Engineer: The target is a nonstructural protein from unclassified Microviridae, possibly a single domain of it: MKLFSVFDSKASTFCIPFVSQNDSTALRDFAHAASDRNLEIGKYPTDFSLFRIGSFDKTTGVVVPEATPVSLGVAASLINFEG

The starting antibody Fv, with heavy (HC) and light (LC) chains each numbered sequentially, is: VH: QVQLVQSGAEVKKPGASVKVSCKASGYKFTGLAIHWVRQAPGQGLEWMGYILTHIDSTEYNQKFKDRVTMTRDTSTSTVYMELSSLRSEDTAVYYCARTLIIDGVIDYWGQGTLVTVSS VL: DVVMTQSPLSLPVTLGQPASISCRSSQSLLDSSGYTALHWFQQRPGQSPRRLIYKVSNRASGVPDRFSGSGSGTDFTLKISRVEAEDVGVYYCSQSLDDIPTFGGGTKVEIK

In silico complex, binder last:
């Protein structure tokens, strides 16, 4: 499992973190949120970016943070992933 | 039209490495995952891993993780799979296949690259 | 880690007759978006695989309507209503949960 958070550049803060299996599954969920105009991410997609912030081992319960958060992209760029 | 064009067949000796290329055309290169799947003669399909095309992120099958490296070159719309420490059981056709990150379902396959490992 | 089990491994059929291929997964394939991540690929002799059916029952572009998919939970079926000579090949079921695909062992369809 990996840990992720969405950064809100207008508030200069990371949102409550969440887990996903890998970068690909987290990016899919984020891209879907970016396409939903009822969500803040969808209303202001230039303001939100997805980051990987660590990993979580389901067997041991150990959390290992990234040395620095790793950017996986801004929401606006992910709207174009639909092909 | 969407195309994945792979490099030509390779013959290698045990212990060598092979690097297979997969060039994508007919669509936007970013926002994809490129998977590598191999098929030994007369056998089924075996997933080796994927690489994302917009960032340098990979997932490898645990079986291959110590021997496989996947890389990308966005300027040429090309991904590479390198398999090291080759053995005779690595003789197979190696396919690249793409998914859209938004969808996650393989929709197009390359033509395959035969890698033969013999002494 | 998701194991896909196909049956039969070999399926000799008479031209014009129906064929049915079974696929079982070791766990539910329902994803977080409400879709079931079960797909079918066809590999004709000497060719690369091609997508036949995706998300249980959706035919890929250019796939004849004699092919259909069904199932839910862990049990899935590919049917060919009337087998034609061009349908010879190996059929693989596959799952795409967590974007880490695994494949069934394949079912070889051949004309008897």
């Amino acid at each position: 499992m990996k840990l992720f958070s969405v950064f809100d550049s207008k508030a200069s803060t990371f949102c409550i973190p969440f887990v996903s299996q890998n970068d690909s599954t987290a990016l899919r969920d984020f891209a879907h949120a970016a396409s939903d105009r009822n969500l803040e991410i969808g209303k202001y997609p230039t303001d939100f970016s997805l980051f990987r912030i660590g990993s979580f081992d389901k067997t041991t319960g150990v959390v290992v943070p990234e040395a620095t958060p790793v950017s996986l992209g801004v929401a606006a760029s992910l709207i174009n992933f639909e092909g | 039209q969407v195309q994945l064009v792979q490099s030509g067949a390779e013959v290698k000796k045990p212990g060598a490495s092979v690097k297979v290329s997969c060039k994508a055309s007919g669509y936007k290169f970013t926002g994809l995952a490129i998977h590598w799947v191999r098929q030994a003669p007369g056998q089924g399909l075996e997933w080796m891993g994927y690489i994302l095309t917009h960032i340098d992120s990979t997932e490898y099958n645990q079986k291959f993780k110590d021997r496989v490296t996947m890389t990308r070159d966005t300027s040429t719309s090309t991904v590479y799979m390198e398999l090291s420490s080759l053995r005779s059981e690595d003789t197979a056709v190696y396919y690249c296949a793409r998914t859209l990150i938004i969808d996650g379902v393989i929709d197009y396959w390359g033509q395959g690259t035969l890698v033969t490992v013999s002494s | 880690d998701v194991v896909m089990t196909q049956s039969p491994l070999s399926l000799p059929v008479t031209l014009g007759q129906p064929a049915s291929i079974s696929c079982r997964s070791s766990q539910s394939l329902l994803d977080s978006s409400g879709y079931t991540a079960l797909h079918w690929f066809q590999q004709r002799p000497g060719q690369s695989p091609r997508r036949l059916i995706y998300k249980v029952s959706n035919r890929a572009s250019g796939v004849p309507d004699r092919f259909s998919g069904s199932g839910s939970g862990t049990d899935f079926t590919l049917k060919i209503s009337r087998v034609e000579a061009e349908d010879v090949g190996v059929y693989y079921c596959s799952q795409s949960l967590d974007d880490i695909p695994t494949f069934g062992g394949g079912t070889k369809v051949e004309i008897k």

Analyst: The structures and binding effects here may be plausible, but they are predictions, not measurements.

Engineer: What does HC I102Y with LC D99G do?

Analyst: Predicted affinity falls. In CDR-H3, Tyr102 hydrogen-bonds to target His32 but gives up isoleucine's contact with target Glu82. In CDR-L3, glycine removes Asp99's salt bridge to target Arg28 and hydrogen bond to target Ser24. Either replacement could be responsible.

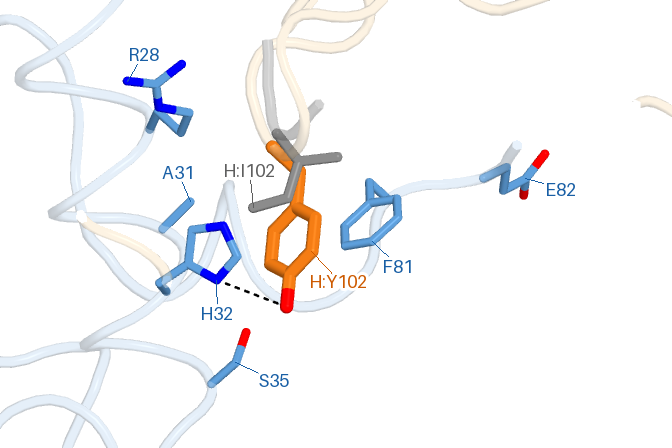
HC I102Y near target His32 and Glu82, with the old side chain gray, the new one orange and target residues blue. Throughout, dashed lines are the polar contacts of just the one model drawn; the text follows the consensus of the predictions, so the two can differ.

Engineer: And HC T58A with LC D98Y?

Analyst: That candidate ranks far lower, and its placement on the target is too uncertain to interpret. Originally, HC Thr58 has no stable contact, while LC Asp98 lies against target Gln21 and hydrogen-bonds through its backbone to target Asn22.

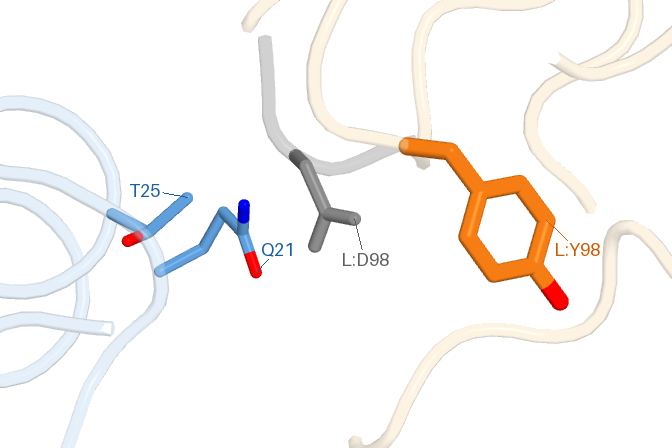
LC D98Y, overlaid on the earlier pose, near target Gln21 and Thr25.

Engineer: How about HC I55L with LC I100S?

Analyst: Computed binding goes down. In CDR-H2, leucine meets target Leu72 just as isoleucine does, and LC position 100 only grazes target Asn22 either way. HC His54 loses target Leu27, but the contacts offer no clear cause.

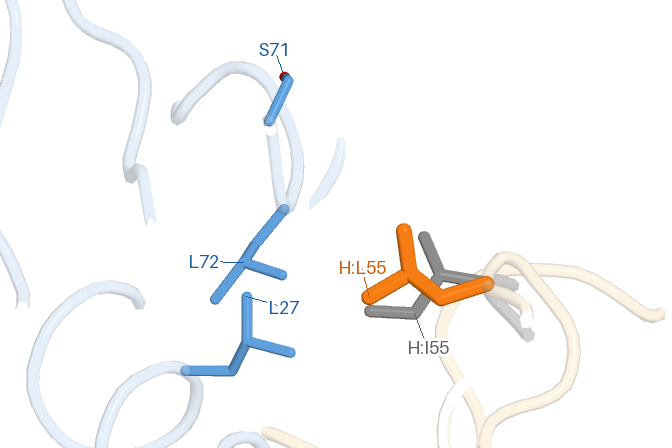
HC I55L beside target Leu27, Ser71 and Leu72.

Engineer: What about LC S33R/D99G?

Analyst: The pair is predicted to improve binding and becomes the current lead. In CDR-L1, Arg33 reaches further than serine, resting against target His32 and Arg28 despite the latter's like charge. Gly99 again sacrifices the salt bridge, but LC Ser96's backbone bonds to target Arg28, and HC Tyr50 to target Ser24's backbone. A closer main-chain fit may compensate.

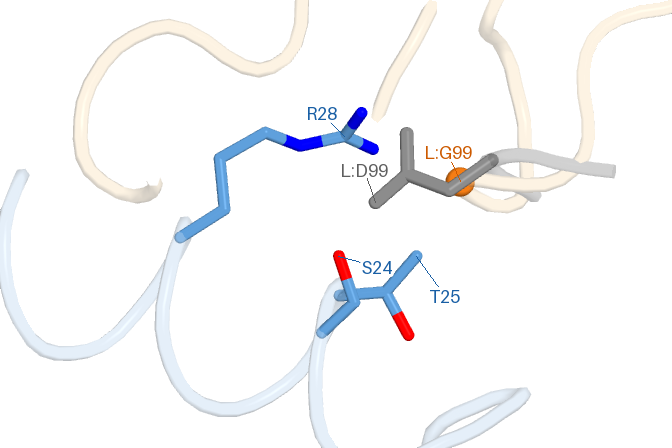
LC D99G near target Ser24, Thr25 and Arg28.

Engineer: Suppose that lead takes HC I102R with LC G99D.

Analyst: It ranks lower, even though HC Arg102 forms a salt bridge with target Glu82 and LC Asp99 recovers its own with target Arg28. The new bonds from HC Tyr50 and LC Ser96 disappear, suggesting that charge pairs don't make up for that fit.

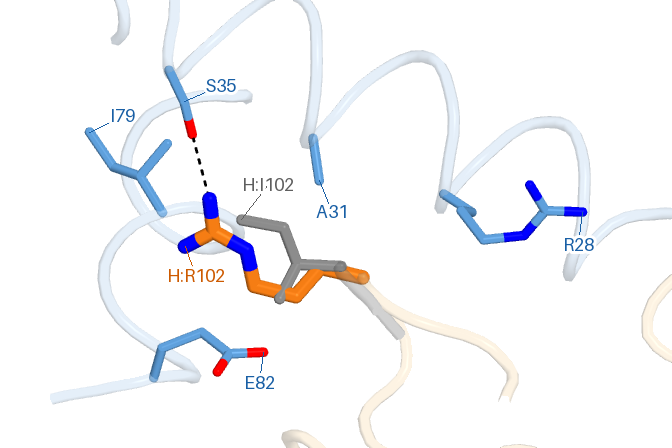
HC I102R near target Ser35 and Glu82.

Engineer: What happens with HC S57Y and LC S32R?

Analyst: Predicted affinity falls sharply. HC Tyr57 still bonds to target Asp23 and reaches target Leu72, while LC Arg32 turns a hydrogen bond with target Asp29 into a salt bridge. However, HC Tyr50 loses its bonds to target Asn22 and Ser24, perhaps because the larger side chains shift the interface.

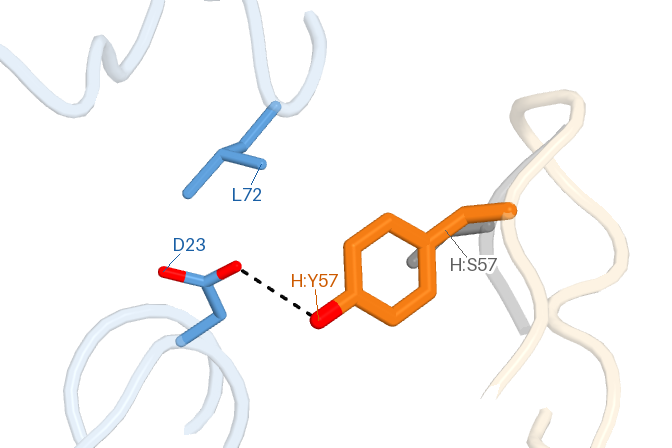
HC S57Y near target Asp23 and Leu72, with the old binder overlaid on the new pose.

Engineer: And HC Y50F with LC D31G?

Analyst: This is computed to be unfavorable. HC Phe50 keeps the ring against target Ser24 but lacks the hydroxyl that bonds to Asn22 and the Ser24 backbone. That seems the likelier cost, although removing LC Asp31, at the fringe of target Arg28, may contribute.

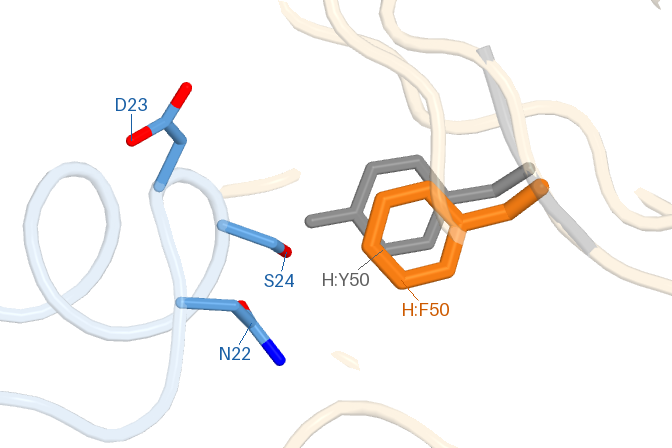
HC Y50F beside target Asn22, Asp23 and Ser24.

Engineer: How does HC D103Q with LC Y35L fare?

Analyst: It ranks lower. HC Asp103 only skims target Arg28, as LC Tyr35 does target His32, and neither replacement holds a contact. Such faint losses leave the result largely unexplained.

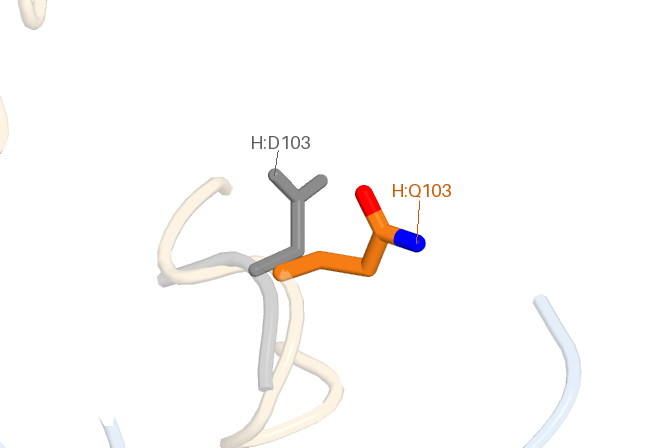
HC D103Q, with no target residue close enough to draw.

Engineer: What about HC G31M/L52Y?

Analyst: Computed binding goes down steeply. Met31 in CDR-H1 reaches target Leu78, and Tyr52 in CDR-H2 meets target Leu27. But HC Tyr50 loses its hydrogen bonds, and HC His54 its bond to target Leu72's backbone. The added bulk may displace these polar anchors.

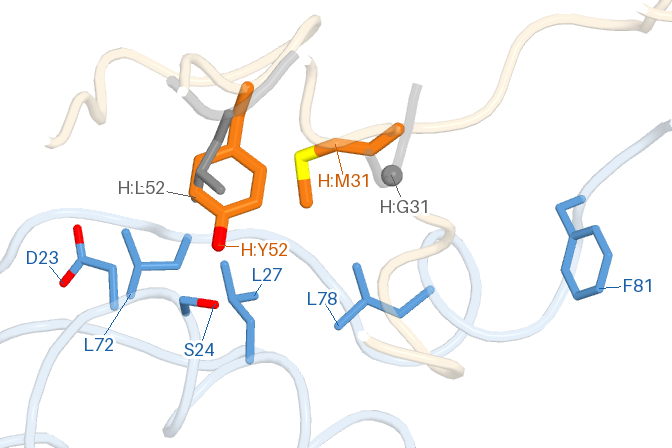
HC G31M/L52Y near target Ser24, Leu27, Leu72 and Leu78.

Engineer: And HC A33I/L52I/I102Y/D103E?

Analyst: Predicted affinity rises, making this the current lead. Ile33 reaches target Ser24, which alanine does not, and Ile52 firms up marginal contacts with target Asp23 and Leu27. Tyr102 trades target Ala31 for Asn80, and the longer Glu103 reaches target Gly83. The isoleucines plausibly fill space without disturbing the anchors, though the credit is shared across the set.

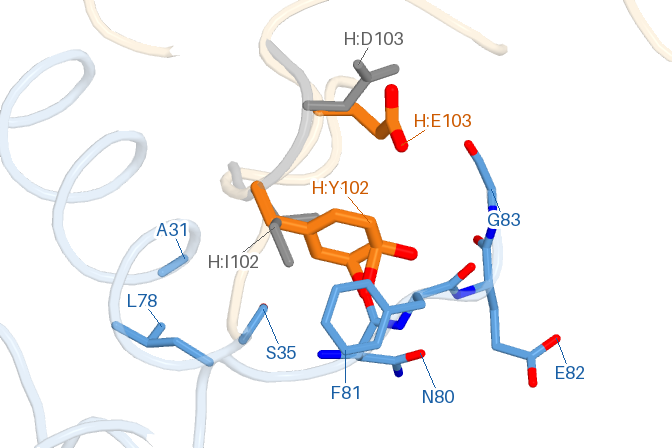
HC I102Y/D103E near target Ala31, Asn80 and Gly83.

Engineer: From there, what about HC S57R/L100F/Y102F with LC D31L?

Analyst: That is predicted to impair binding severely. HC Phe100 gains target Asn80 and Glu82, HC Phe102 lies along the target helix at Ala31, His32 and Ser35, and LC position 31 stays peripheral. But HC Arg57 drops serine's bond to target Asp23 and approaches target Arg52, a likely repulsion. HC Tyr50's hydrogen bonds also vanish.

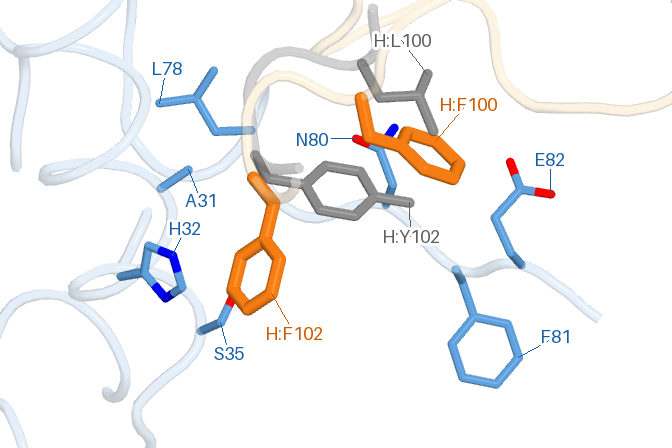
HC L100F/Y102F near target His32, Ser35, Asn80 and Glu82.

Engineer: And HC I33S/Y102I with LC R33T/I100S?

Analyst: The candidate ranks lower. HC Ile102 finds target Ala31, His32 and Glu82, LC Thr33 keeps arginine's contacts without its charge, and LC Ser100 makes no lasting contact. HC Ser33 loses target Ser24, as does HC Tyr50's hydrogen bond, so a looser fit there may be the cost.

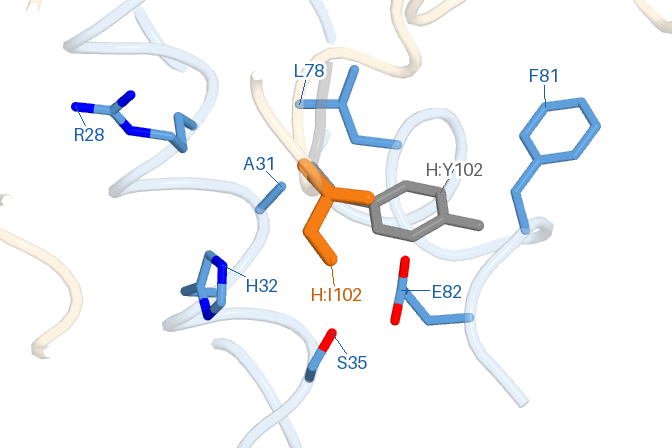
HC Y102I near target Ala31, His32 and Glu82.

Engineer: What does HC E59Y with LC D98R do?

Analyst: Predicted affinity falls a long way. LC Arg98 preserves aspartate's contacts with target Gln21 and Asn22. HC Tyr59 forfeits glutamate's salt bridge to target Lys2 and most of its contact with Asn22. That is the visible loss, though the charge reversal at LC 98 could also matter.

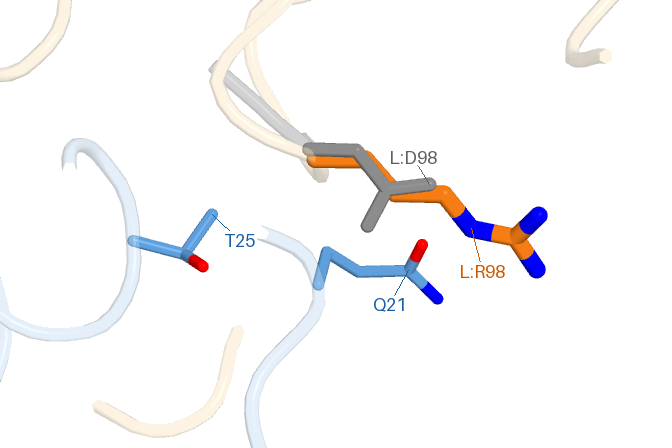
LC D98R near target Gln21 and Thr25.

Engineer: How about HC S57N/L100T/E103F with LC S96E?

Analyst: It is computed to be strongly unfavorable. HC Asn57 retains the bond to target Asp23, HC Thr100 bonds to target Phe81's backbone, and LC Glu96 adds a salt bridge to target Arg28. These apparently cannot offset HC Phe103 leaving target Gly83, HC Glu59 leaving target Asn22, and HC Tyr50 losing its bond to target Ser24.

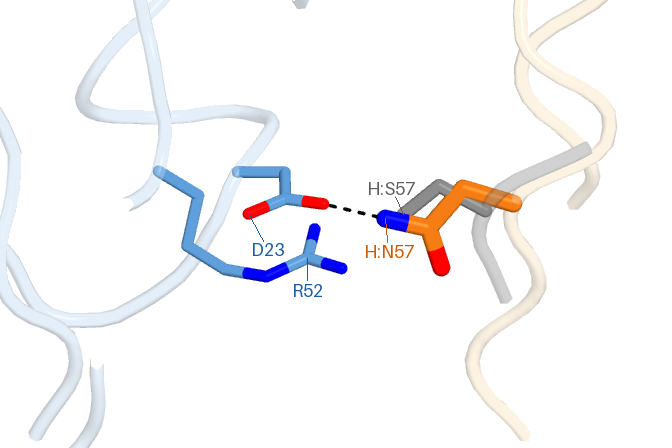
HC S57N near target Asp23 and Arg52.

Engineer: And HC I33D/I101V/Y102I with LC L97I?

Analyst: Computed binding goes far down. HC Val101 still touches target Leu27, LC Ile97 keeps the backbone bond to target Arg28, and HC Ile102 swaps target Asn80 for Ala31. HC Asp33 hydrogen-bonds to target Ser24, while HC Tyr50's bond to that residue goes. Burying a charge where isoleucine sat may be costly.

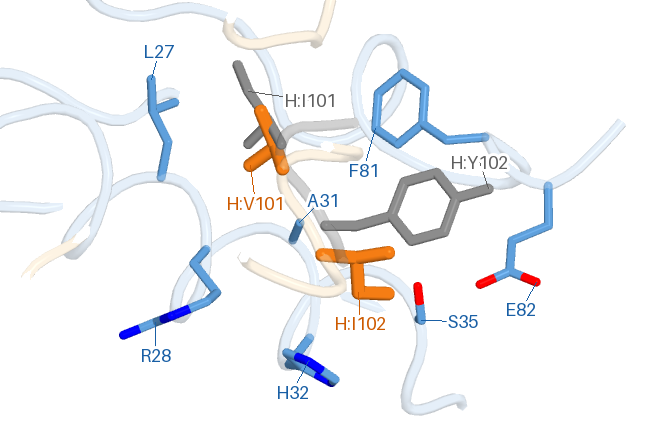
HC I101V/Y102I near target Leu27, Ala31 and His32.

Engineer: What about LC L97R/D98N?

Analyst: It ranks about level, so the current lead stays. Asn98 loses target Gln21, but positions 97 and 98 still bond to target Arg28 and Asn22, respectively. They do so through their backbones, which may explain why these side chains are tolerated.

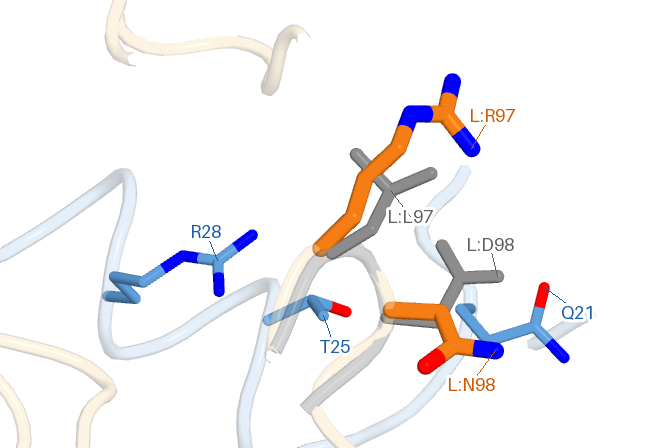
LC L97R/D98N near target Gln21, Thr25 and Arg28.

Engineer: And LC A37Y/I100L?

Analyst: Predicted affinity rises, and this becomes the current lead. In CDR-L1, Tyr37 spans a gap that alanine cannot, lying against target Arg28 and hydrogen-bonding to it. Leu100 stays marginal, near target Gln21 and Asn22. LC Arg33 leaves target Arg28, LC Ser32 loses its bond to target Asp29, and HC Tyr102 engages target His32. Tyr37 is the likelier contributor, but it is never tested alone.

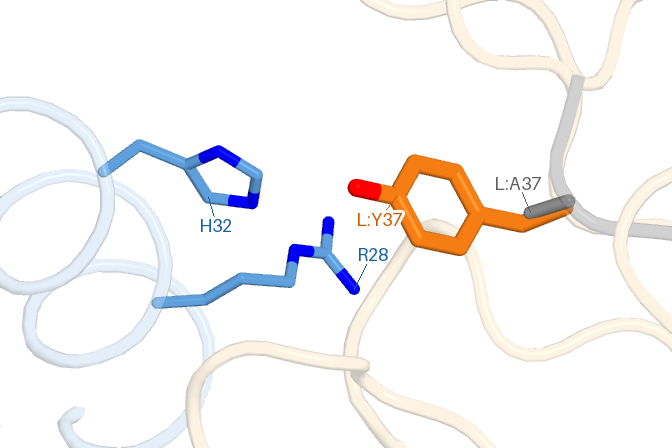
LC A37Y beside target Arg28 and His32.

Engineer: Which design is best overall?

Analyst: That one, carrying HC A33I/L52I/I102Y/D103E and LC S33R/A37Y/D99G/I100L. It ranks far higher than the start, with a confidently predicted interface: VH: QVQLVQSGAEVKKPGASVKVSCKASGYKFTGLIIHWVRQAPGQGLEWMGYIITHIDSTEYNQKFKDRVTMTRDTSTSTVYMELSSLRSEDTAVYYCARTLIYEGVIDYWGQGTLVTVSS VL: DVVMTQSPLSLPVTLGQPASISCRSSQSLLDSRGYTYLHWFQQRPGQSPRRLIYKVSNRASGVPDRFSGSGSGTDFTLKISRVEAEDVGVYYCSQSLDGLPTFGGGTKVEIK

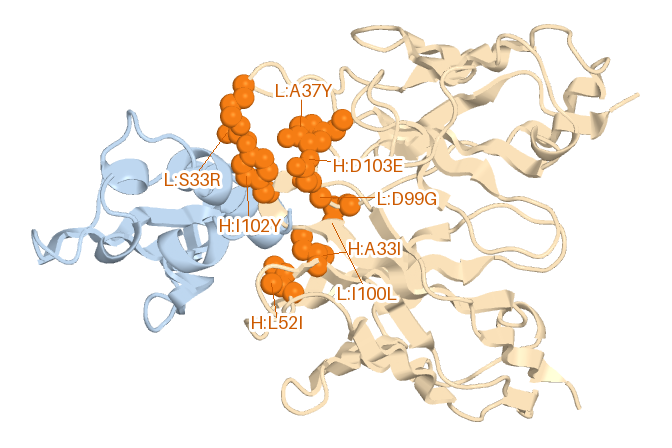
The final complex, with the target pale blue, the binder pale orange and side chains that differ from the start as orange spheres.

Engineer: So what does this target want from a binder?

Analyst: The predictions favor precise polar contacts around target Asn22, Asp23 and Ser24: tyrosine at HC 50, a small serine at HC 57, and glutamate at HC 59, which also pairs with target Lys2. Alongside, they favor isoleucines at HC 33, 52, 55 and 101 covering target Ser24, Leu27 and Leu72, with HC His54 bonding to Leu72's backbone.

Along the target helix, Arg28 is best served by LC Tyr37 and the backbones of LC 96 and 97, with glycine at LC 99. LC Arg33 pairs with target Asp29, and HC Tyr102 covers target Ala31, His32 and Phe81.

The predictions disfavor candidates with bulky rings at HC 52, 57 or 59, or small polar or acidic residues at HC 33, and extra salt bridges do not rescue those that lose HC Tyr50's hydrogen bonds. Because replacements always come in combination, each single-position preference remains an inference.